The target is small ribosomal subunit protein bS6 from Gardnerella vaginalis.

Target sequence: MQKILRNNLICERFANTLLLWKFHSRIVRRRWVMSAHKYELMFIADPELDERGLKKLTEQYLELVTKEGGSVDGTDYWGRRKLAYEIDGKTEGNYVVVNYTAEPALSDELDRVLNLNESVVRTKILRKDAK

Starting nanobody, numbered sequentially along its chain: QVQLQESGGGLVQAGGSLKLSCTASGLTGSLYWMGWFRQIARKKREFVASILVSNGETNYLDSVKGRFIISRDDAKNTLYLQMNSLKPEDTAVYYCAALLRRSYGGGYDSRRYWGQGTQVTVSS

The predicted pose of the binder on its target:
Amino acid sequence: MQKILRNNLICERFANTLLLWKFHSRIVRRRWVMSAHKYELMFIADPELDERGLKKLTEQYLELVTKEGGSVDGTDYWGRRKLAYEIDGKTEGNYVVVNYTAEPALSDELDRVLNLNESVVRTKILRKDAK
Amino acid sequence: QVQLQESGGGLVQAGGSLKLSCTASGLTGSLYWMGWFRQIARKKREFVASILVSNGETNYLDSVKGRFIISRDDAKNTLYLQMNSLKPEDTAVYYCAALLRRSYGGGYDSRRYWGQGTQVTVSS
């Protein structure tokens, strides 16, 4: 595990993770049977990450999904692409698409911790069974 | 354009206090998380404190607990950091950060924004 990223997550865990763990333990057991949804995450990472660094970063967050009661259905690396517009001085990024199954609370947490990582430029999450 | 504007930095003696402010403007979505980070020269930004917009829950770096107090004025979209009992090791550029989310019927789009930073210098 990356110490810098873990340290940032540890700082956030006290307020948010402890509260989510308490709700997660009670609510997820009942709601996991009934309320888990299929999601597609697309995130854009720092263009300076090489392929191994990008995979390591991605796998770290996929581990969070499985440890918190979700499942990863698939991961696609789309490679370096141009951004539609400049973000934080960048005109390109590394695109990753992850399909996963989780409760909404876990999907929200994944999105939050991704966006706190300085190597992550942007995220989009789509619920695949929403109308 | 979304902008985060910090103010309140400066030079202060050890044991003194400062209050930082960060005002968000040009919002294109909902703020759902705000926080303060700090950066000492040539090191990565270090998390200092945060507040979750939905319920007001706070989180602090261990070394600042009991000395720093984060708060937010919802009506003004302004984040504050009251820094008490300042130490020379608190010397850094302090950055405001915010997470904005735009919701769609089928999902959401999220992005992190940074302010320009404000210098805090604590002399011994």

All structures here are modeled, and the binding effects estimated from them have not been tested by experiment.

## Variant 1: S50→D and G105→L

Combining S50→D in the binder's CDR2 with G105→L in CDR3 leaves predicted binding about the same. Neither original residue has a steady partner, whereas D50 forms a salt bridge with target R112 and L105 rests against target A130 and K131. However, the binder shifts: its Y32 replaces its Y108 in hydrogen bonding to target D108, and its L99 leaves target R112 and L116. These changes may cancel out. The starting design remains the incumbent.

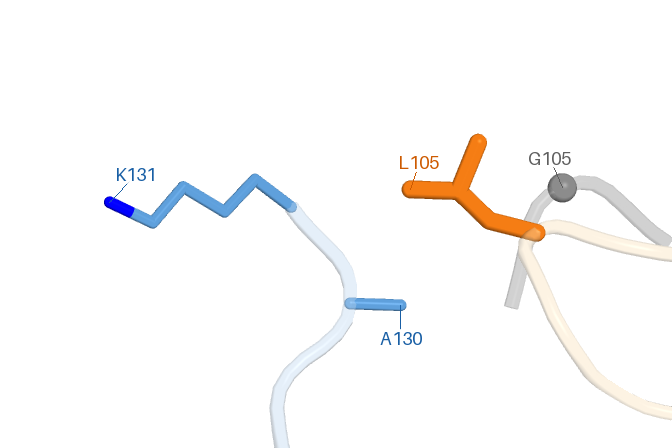
G105→L near target A130 and K131, with the old residue gray, the new one orange and target residues blue. Only one of the repeated predictions is pictured each time, with dashes for its possible hydrogen bonds; the text follows the consensus of the predictions, so the two can differ.

## Variant 2: R112→H

The CDR3 substitution R112→H is predicted to diminish binding sharply. The binder's arginine lies against target N115 and hydrogen bonds to the backbone of target N115, N117 and V120. With histidine, no reliable binding pose emerges, probably because the short ring cannot span the carbonyl oxygens that a guanidinium group reaches.

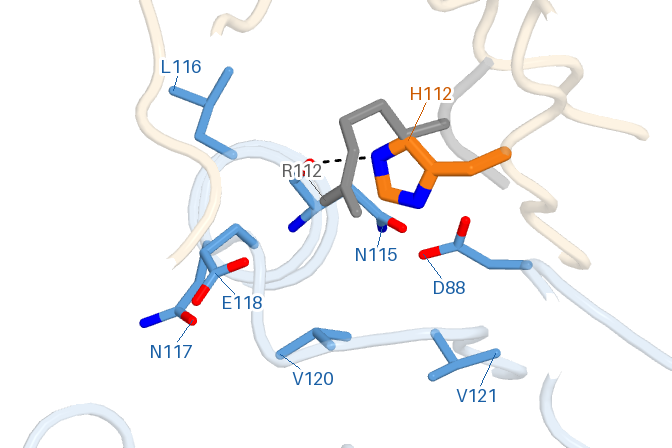
R112→H beside target N115, N117 and V120.

## Variant 3: N59→L and R112→Y

Pairing N59→L in CDR2 with R112→Y gives a large predicted loss, and the binder cannot be placed with confidence. Its N59 only grazes target E12 and R13, while its R112 makes the backbone hydrogen bonds just described. Removing the arginine is the likelier cause, although this variant cannot separate the two.

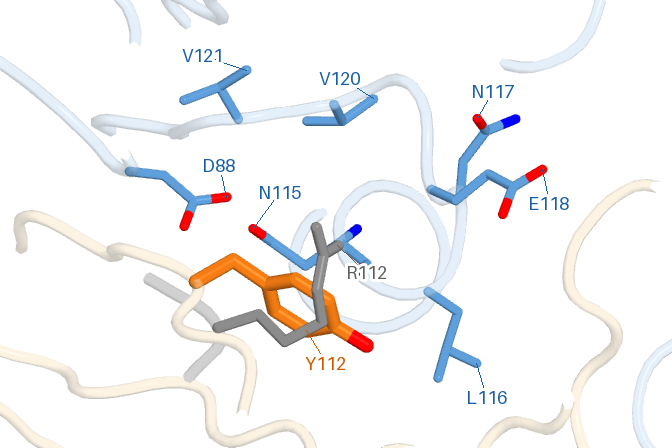
R112→Y near target D88, N115, N117 and V120.

## Variant 4: G106→Q and Y108→L

Predicted binding is much weaker with G106→Q and Y108→L in CDR3. In the incumbent, these residues pair backbone to backbone with target strand residues R127 and I125, respectively. The tyrosine also hydrogen bonds to target D108 and packs against target D111 and I125. The variant has no dependable pose; losing the glycine's flexibility, the aromatic ring or both may undermine the pairing.

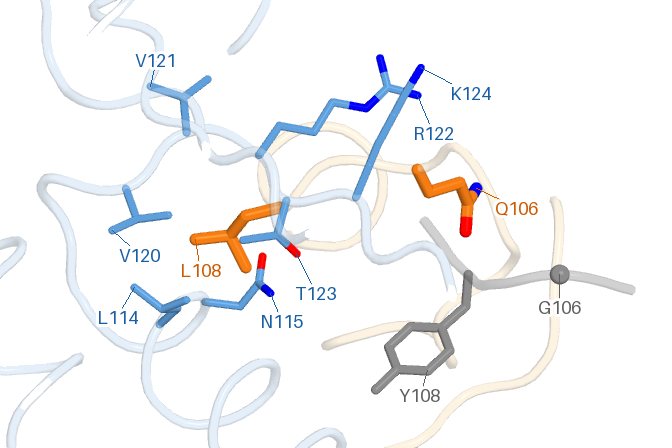
Y108→L and G106→Q laid onto the incumbent's pose, with target N115, R122, T123 and K124.

## Variant 5: Y104→F and D109→E

Two conservative CDR3 substitutions, Y104→F and D109→E, bring a predicted gain. Binder Y104 has no steady contact, but in the shifted pose F104 lies against target K124, whose long aliphatic stem can suit a nonpolar ring. Binder E109 keeps the aspartate's salt bridge to target R122 and its packing with target K124. Neither substitution can be credited alone, and both pass into the new incumbent.

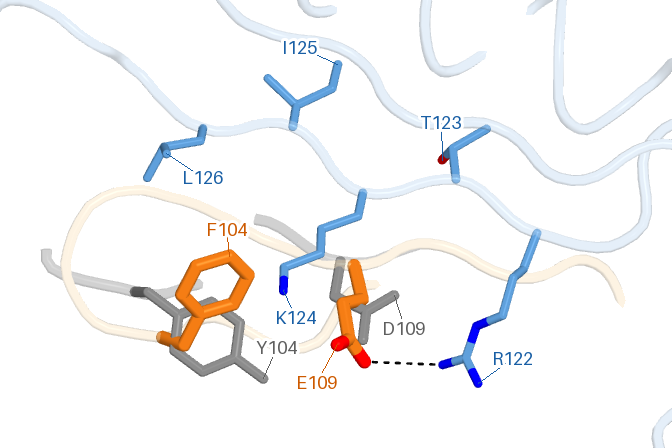
D109→E and Y104→F along the target strand from R122 to L126.

## Variant 6: R112→Y

On its own, R112→Y produces a large predicted loss. The tyrosine packs against target N115 and L116 in an altered pose, but the hydrogen bonds to the target backbone are gone. Aromatic packing appears to be a poor replacement for them.

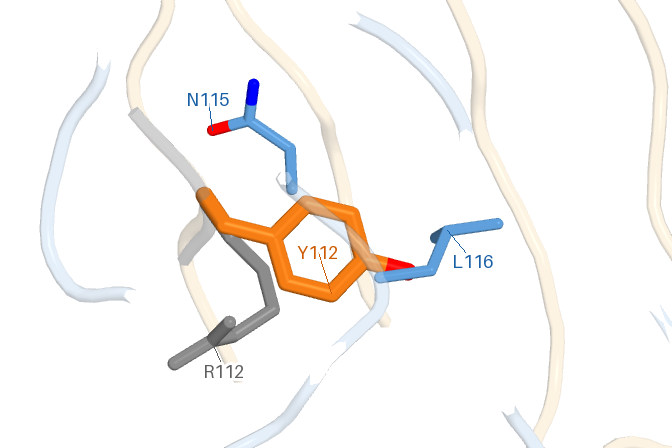
R112→Y beside target N115 and L116, with the incumbent laid onto the new pose.

## Variant 7: R112→Q

With R112→Q in the binder, predicted binding is far weaker, and no convincing pose is found. Glutamine can donate hydrogen bonds, but it is shorter than arginine and uncharged. Polarity alone seems insufficient to engage the backbone of target N115, N117 and V120.

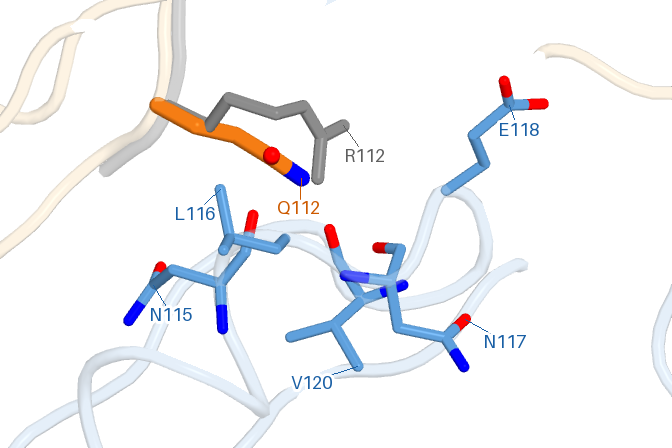
R112→Q laid onto the incumbent's pose, near target N115, N117 and V120.

## Variant 8: S110→G

S110→G in CDR3 is predicted to diminish binding greatly. Glycine preserves the backbone hydrogen bond to target T123, but the serine's bond to target D111 disappears and the binder moves. The hydroxyl therefore looks important, although added flexibility may also contribute.

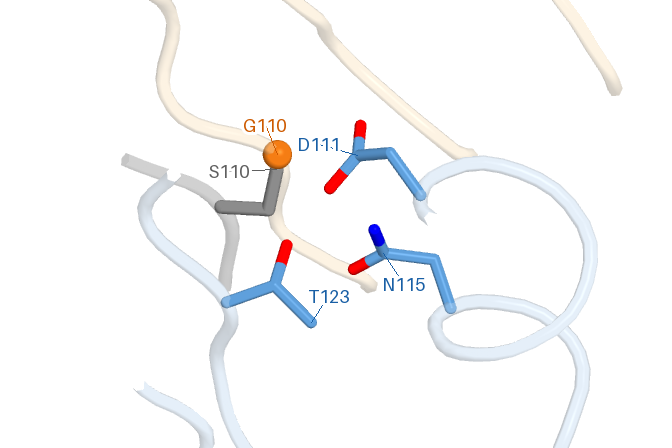
S110→G with target D111, N115 and T123.

## Variant 9: S30→T and S103→Y

Together, S30→T in CDR1 and S103→Y in CDR3 are predicted to boost binding. Neither position holds a steady target contact before or after. The binder's framework residue W114 gains packing against target E118, but the contacts do not explain how the substitutions help. Both are carried forward.

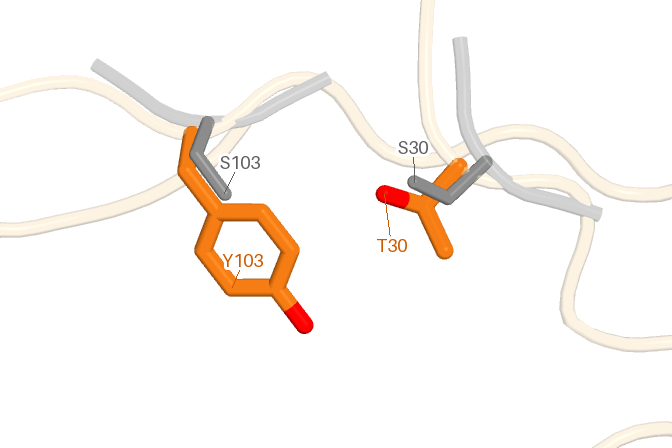
S30→T and S103→Y, with no target residue close enough to draw.

## Variant 10: F104→I and S110→Y

A large predicted loss follows F104→I and S110→Y, and the binder's placement becomes uncertain. The pair removes both the ring that meets target K124 and the serine that bonds to target D111. Tyrosine may be too bulky so near the backbone pairing with target T123, though its effect is not isolated.

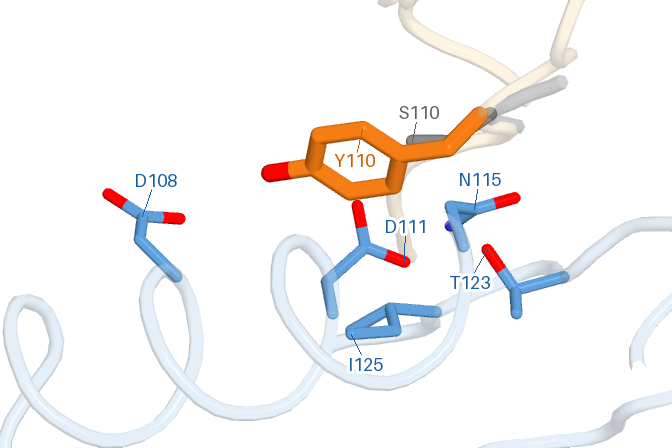
S110→Y laid onto the incumbent's pose, among target D111, N115, T123 and I125.

## Variant 11: R112→N

The binder substitution R112→N makes predicted binding much weaker. Asparagine still reaches the backbone of target N115, but not that of N117 or V120. Binder Y32, R45 and L99 also lose contacts with target D111, E118 and L116, respectively. As with histidine, tyrosine and glutamine, the result suggests that this site needs arginine's combination of reach, charge and hydrogen bond donors.

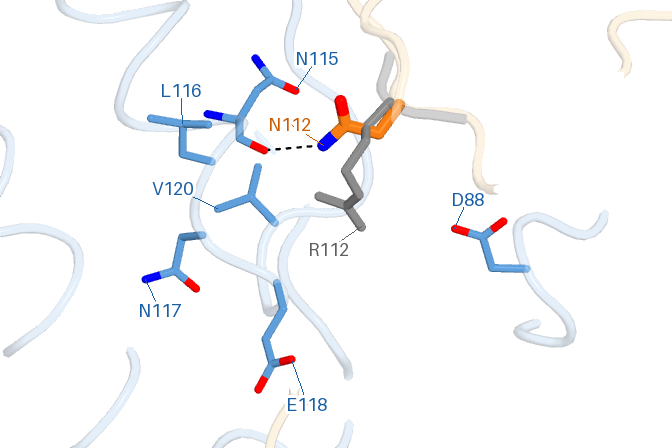
R112→N near target N115, N117, E118 and V120.

## Variant 12: Y32→R

Predicted binding is stronger with Y32→R in CDR1. The local contacts do not account for this: tyrosine hydrogen bonds to target D111, whereas arginine only brushes target D108. Elsewhere, binder W33 gains packing with target N115, binder F37 meets target L116 as binder L99 leaves it, and binder R45 adds a backbone hydrogen bond to target E118. A positive charge near the acidic side of the target helix may favor this arrangement. The variant becomes the incumbent.

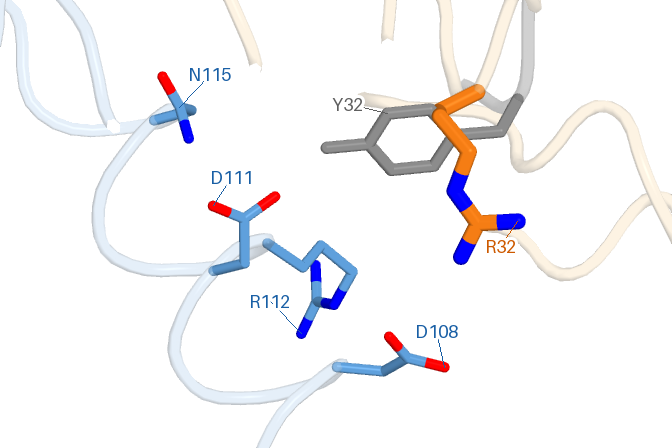
Y32→R with target D108, D111, R112 and N115.

## Variant 13: S110→R

S110→R causes a large predicted loss. The serine's hydrogen bonds to target D111 and T123 give way to glancing contacts, and the pose changes. Although binder E109 gains packing with target R122, the losses include the salt bridge from binder R101 to target D111. Read alongside the glycine and tyrosine variants, this suggests that position 110 must be both small and able to hydrogen bond.

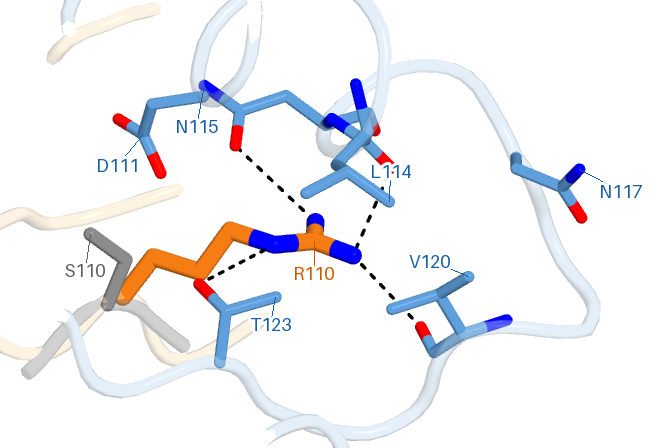
S110→R among target D111, N115, V120 and T123.

## Variant 14: R101→G

The CDR3 substitution R101→G is predicted to diminish binding severely. Arginine forms salt bridges with target D108 and D111, about one helical turn apart, while glycine makes no lasting contact. Binder R32 picks up a salt bridge to target D111, but apparently cannot replace a residue that engages both carboxylates.

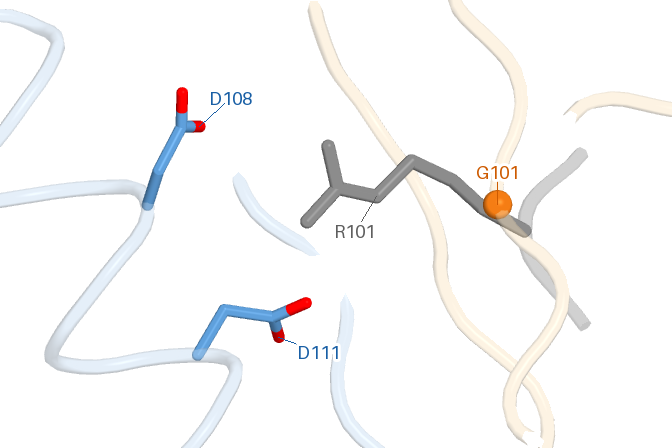
R101→G opposite target D108 and D111.

## Variant 15: R32→L

R32→L results in a predicted loss. Leucine gives up the light contact with target D108, and binder R45 loses its salt bridge and backbone hydrogen bond to target E118, although binder W114 gains a hydrogen bond to target D88. Compared with either tyrosine or leucine, arginine at position 32 may help seat the binder even while making little direct contact.

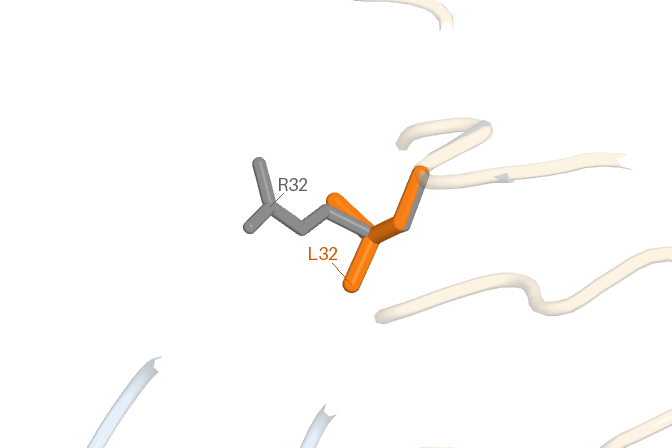
R32→L, with the incumbent laid onto the new pose and no target residue near enough to show.

## Variant 16: L52→M

Predicted binding is essentially unchanged by L52→M in CDR2. Both side chains lie against target R112, so either of these similarly sized hydrophobic residues seems adequate. The incumbent keeps leucine.

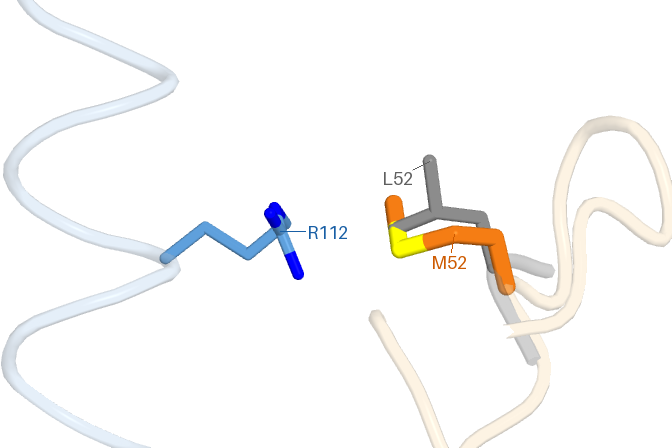
L52→M beside target R112.

## Variant 17: R102→Y

R102→Y in CDR3 yields a predicted gain. The arginine sits near another positive charge, target R122, whereas tyrosine has no steady target contact. Relief of repulsion is a plausible explanation. Meanwhile, binder R111 exchanges packing with target I87 for target R122, and binder R112 loses a hydrogen bond to the backbone of target E118. The substitution joins the incumbent.

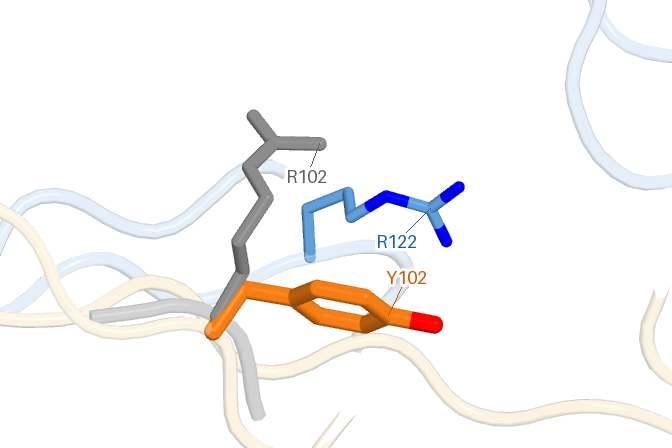
R102→Y near target R122.

## Variant 18: N59→D

N59→D in CDR2 makes no appreciable difference to predicted binding. Aspartate turns a faint contact with target R112 into a salt bridge, and the binder's own R112 regains its bond to the backbone of target E118. The cost of removing water from the charged groups may offset their attraction. The incumbent retains N59.

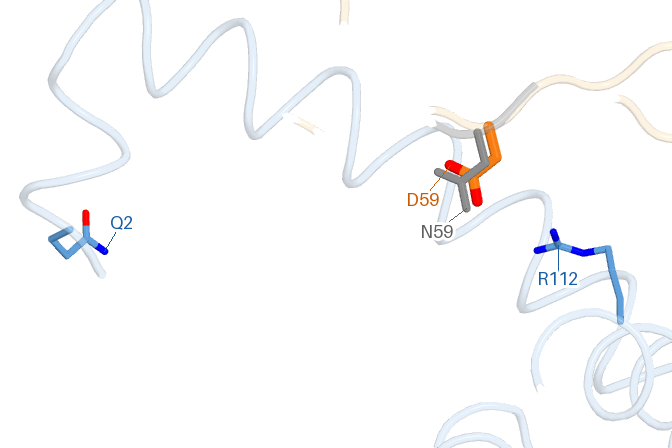
N59→D with target Q2 and R112.

## The final design and the target's preferences

The best design is variant 17, which carries S30→T, Y32→R, R102→Y, S103→Y, Y104→F and D109→E. Its predicted binding is far stronger than that of the starting nanobody, and its interface is modeled with confidence.

Final sequence: QVQLQESGGGLVQAGGSLKLSCTASGLTGTLRWMGWFRQIARKKREFVASILVSNGETNYLDSVKGRFIISRDDAKNTLYLQMNSLKPEDTAVYYCAALLRYYFGGGYESRRYWGQGTQVTVSS

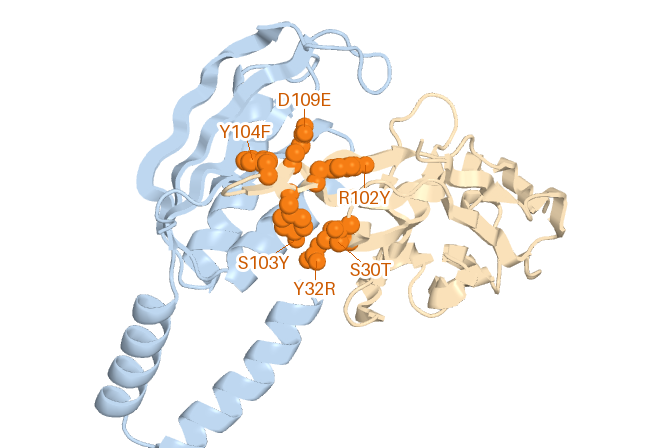
The final complex, with the target pale blue, the binder pale orange and side chains that differ from the start as orange spheres.

The predictions favor a binder whose CDR3 runs along the target strand, pairing the backbones of G106, Y108 and S110 with target R127, I125 and T123. Three binder side chains stand out: arginine at 101 to bridge target D108 and D111, serine at 110 to offer target D111 a compact hydroxyl, and arginine at 112 to reach the backbone of target N115, N117 and V120. Around them, the binder's hydrophobic W33, F37, F47 and L99 cover target N115 and L116, while its K44, R45 and E109 form salt bridges with target D46, E118 and R122.

At the margins, the predictions favor arginine at binder position 32 and uncharged tyrosine at 102. F104 with E109, and T30 with Y103, are supported only as pairs. Variants that add a salt bridge to target R112 show no predicted gain. The changes to avoid, on these predictions, are replacing binder R101 or R112, shrinking or enlarging S110, and giving up G106 and Y108 together.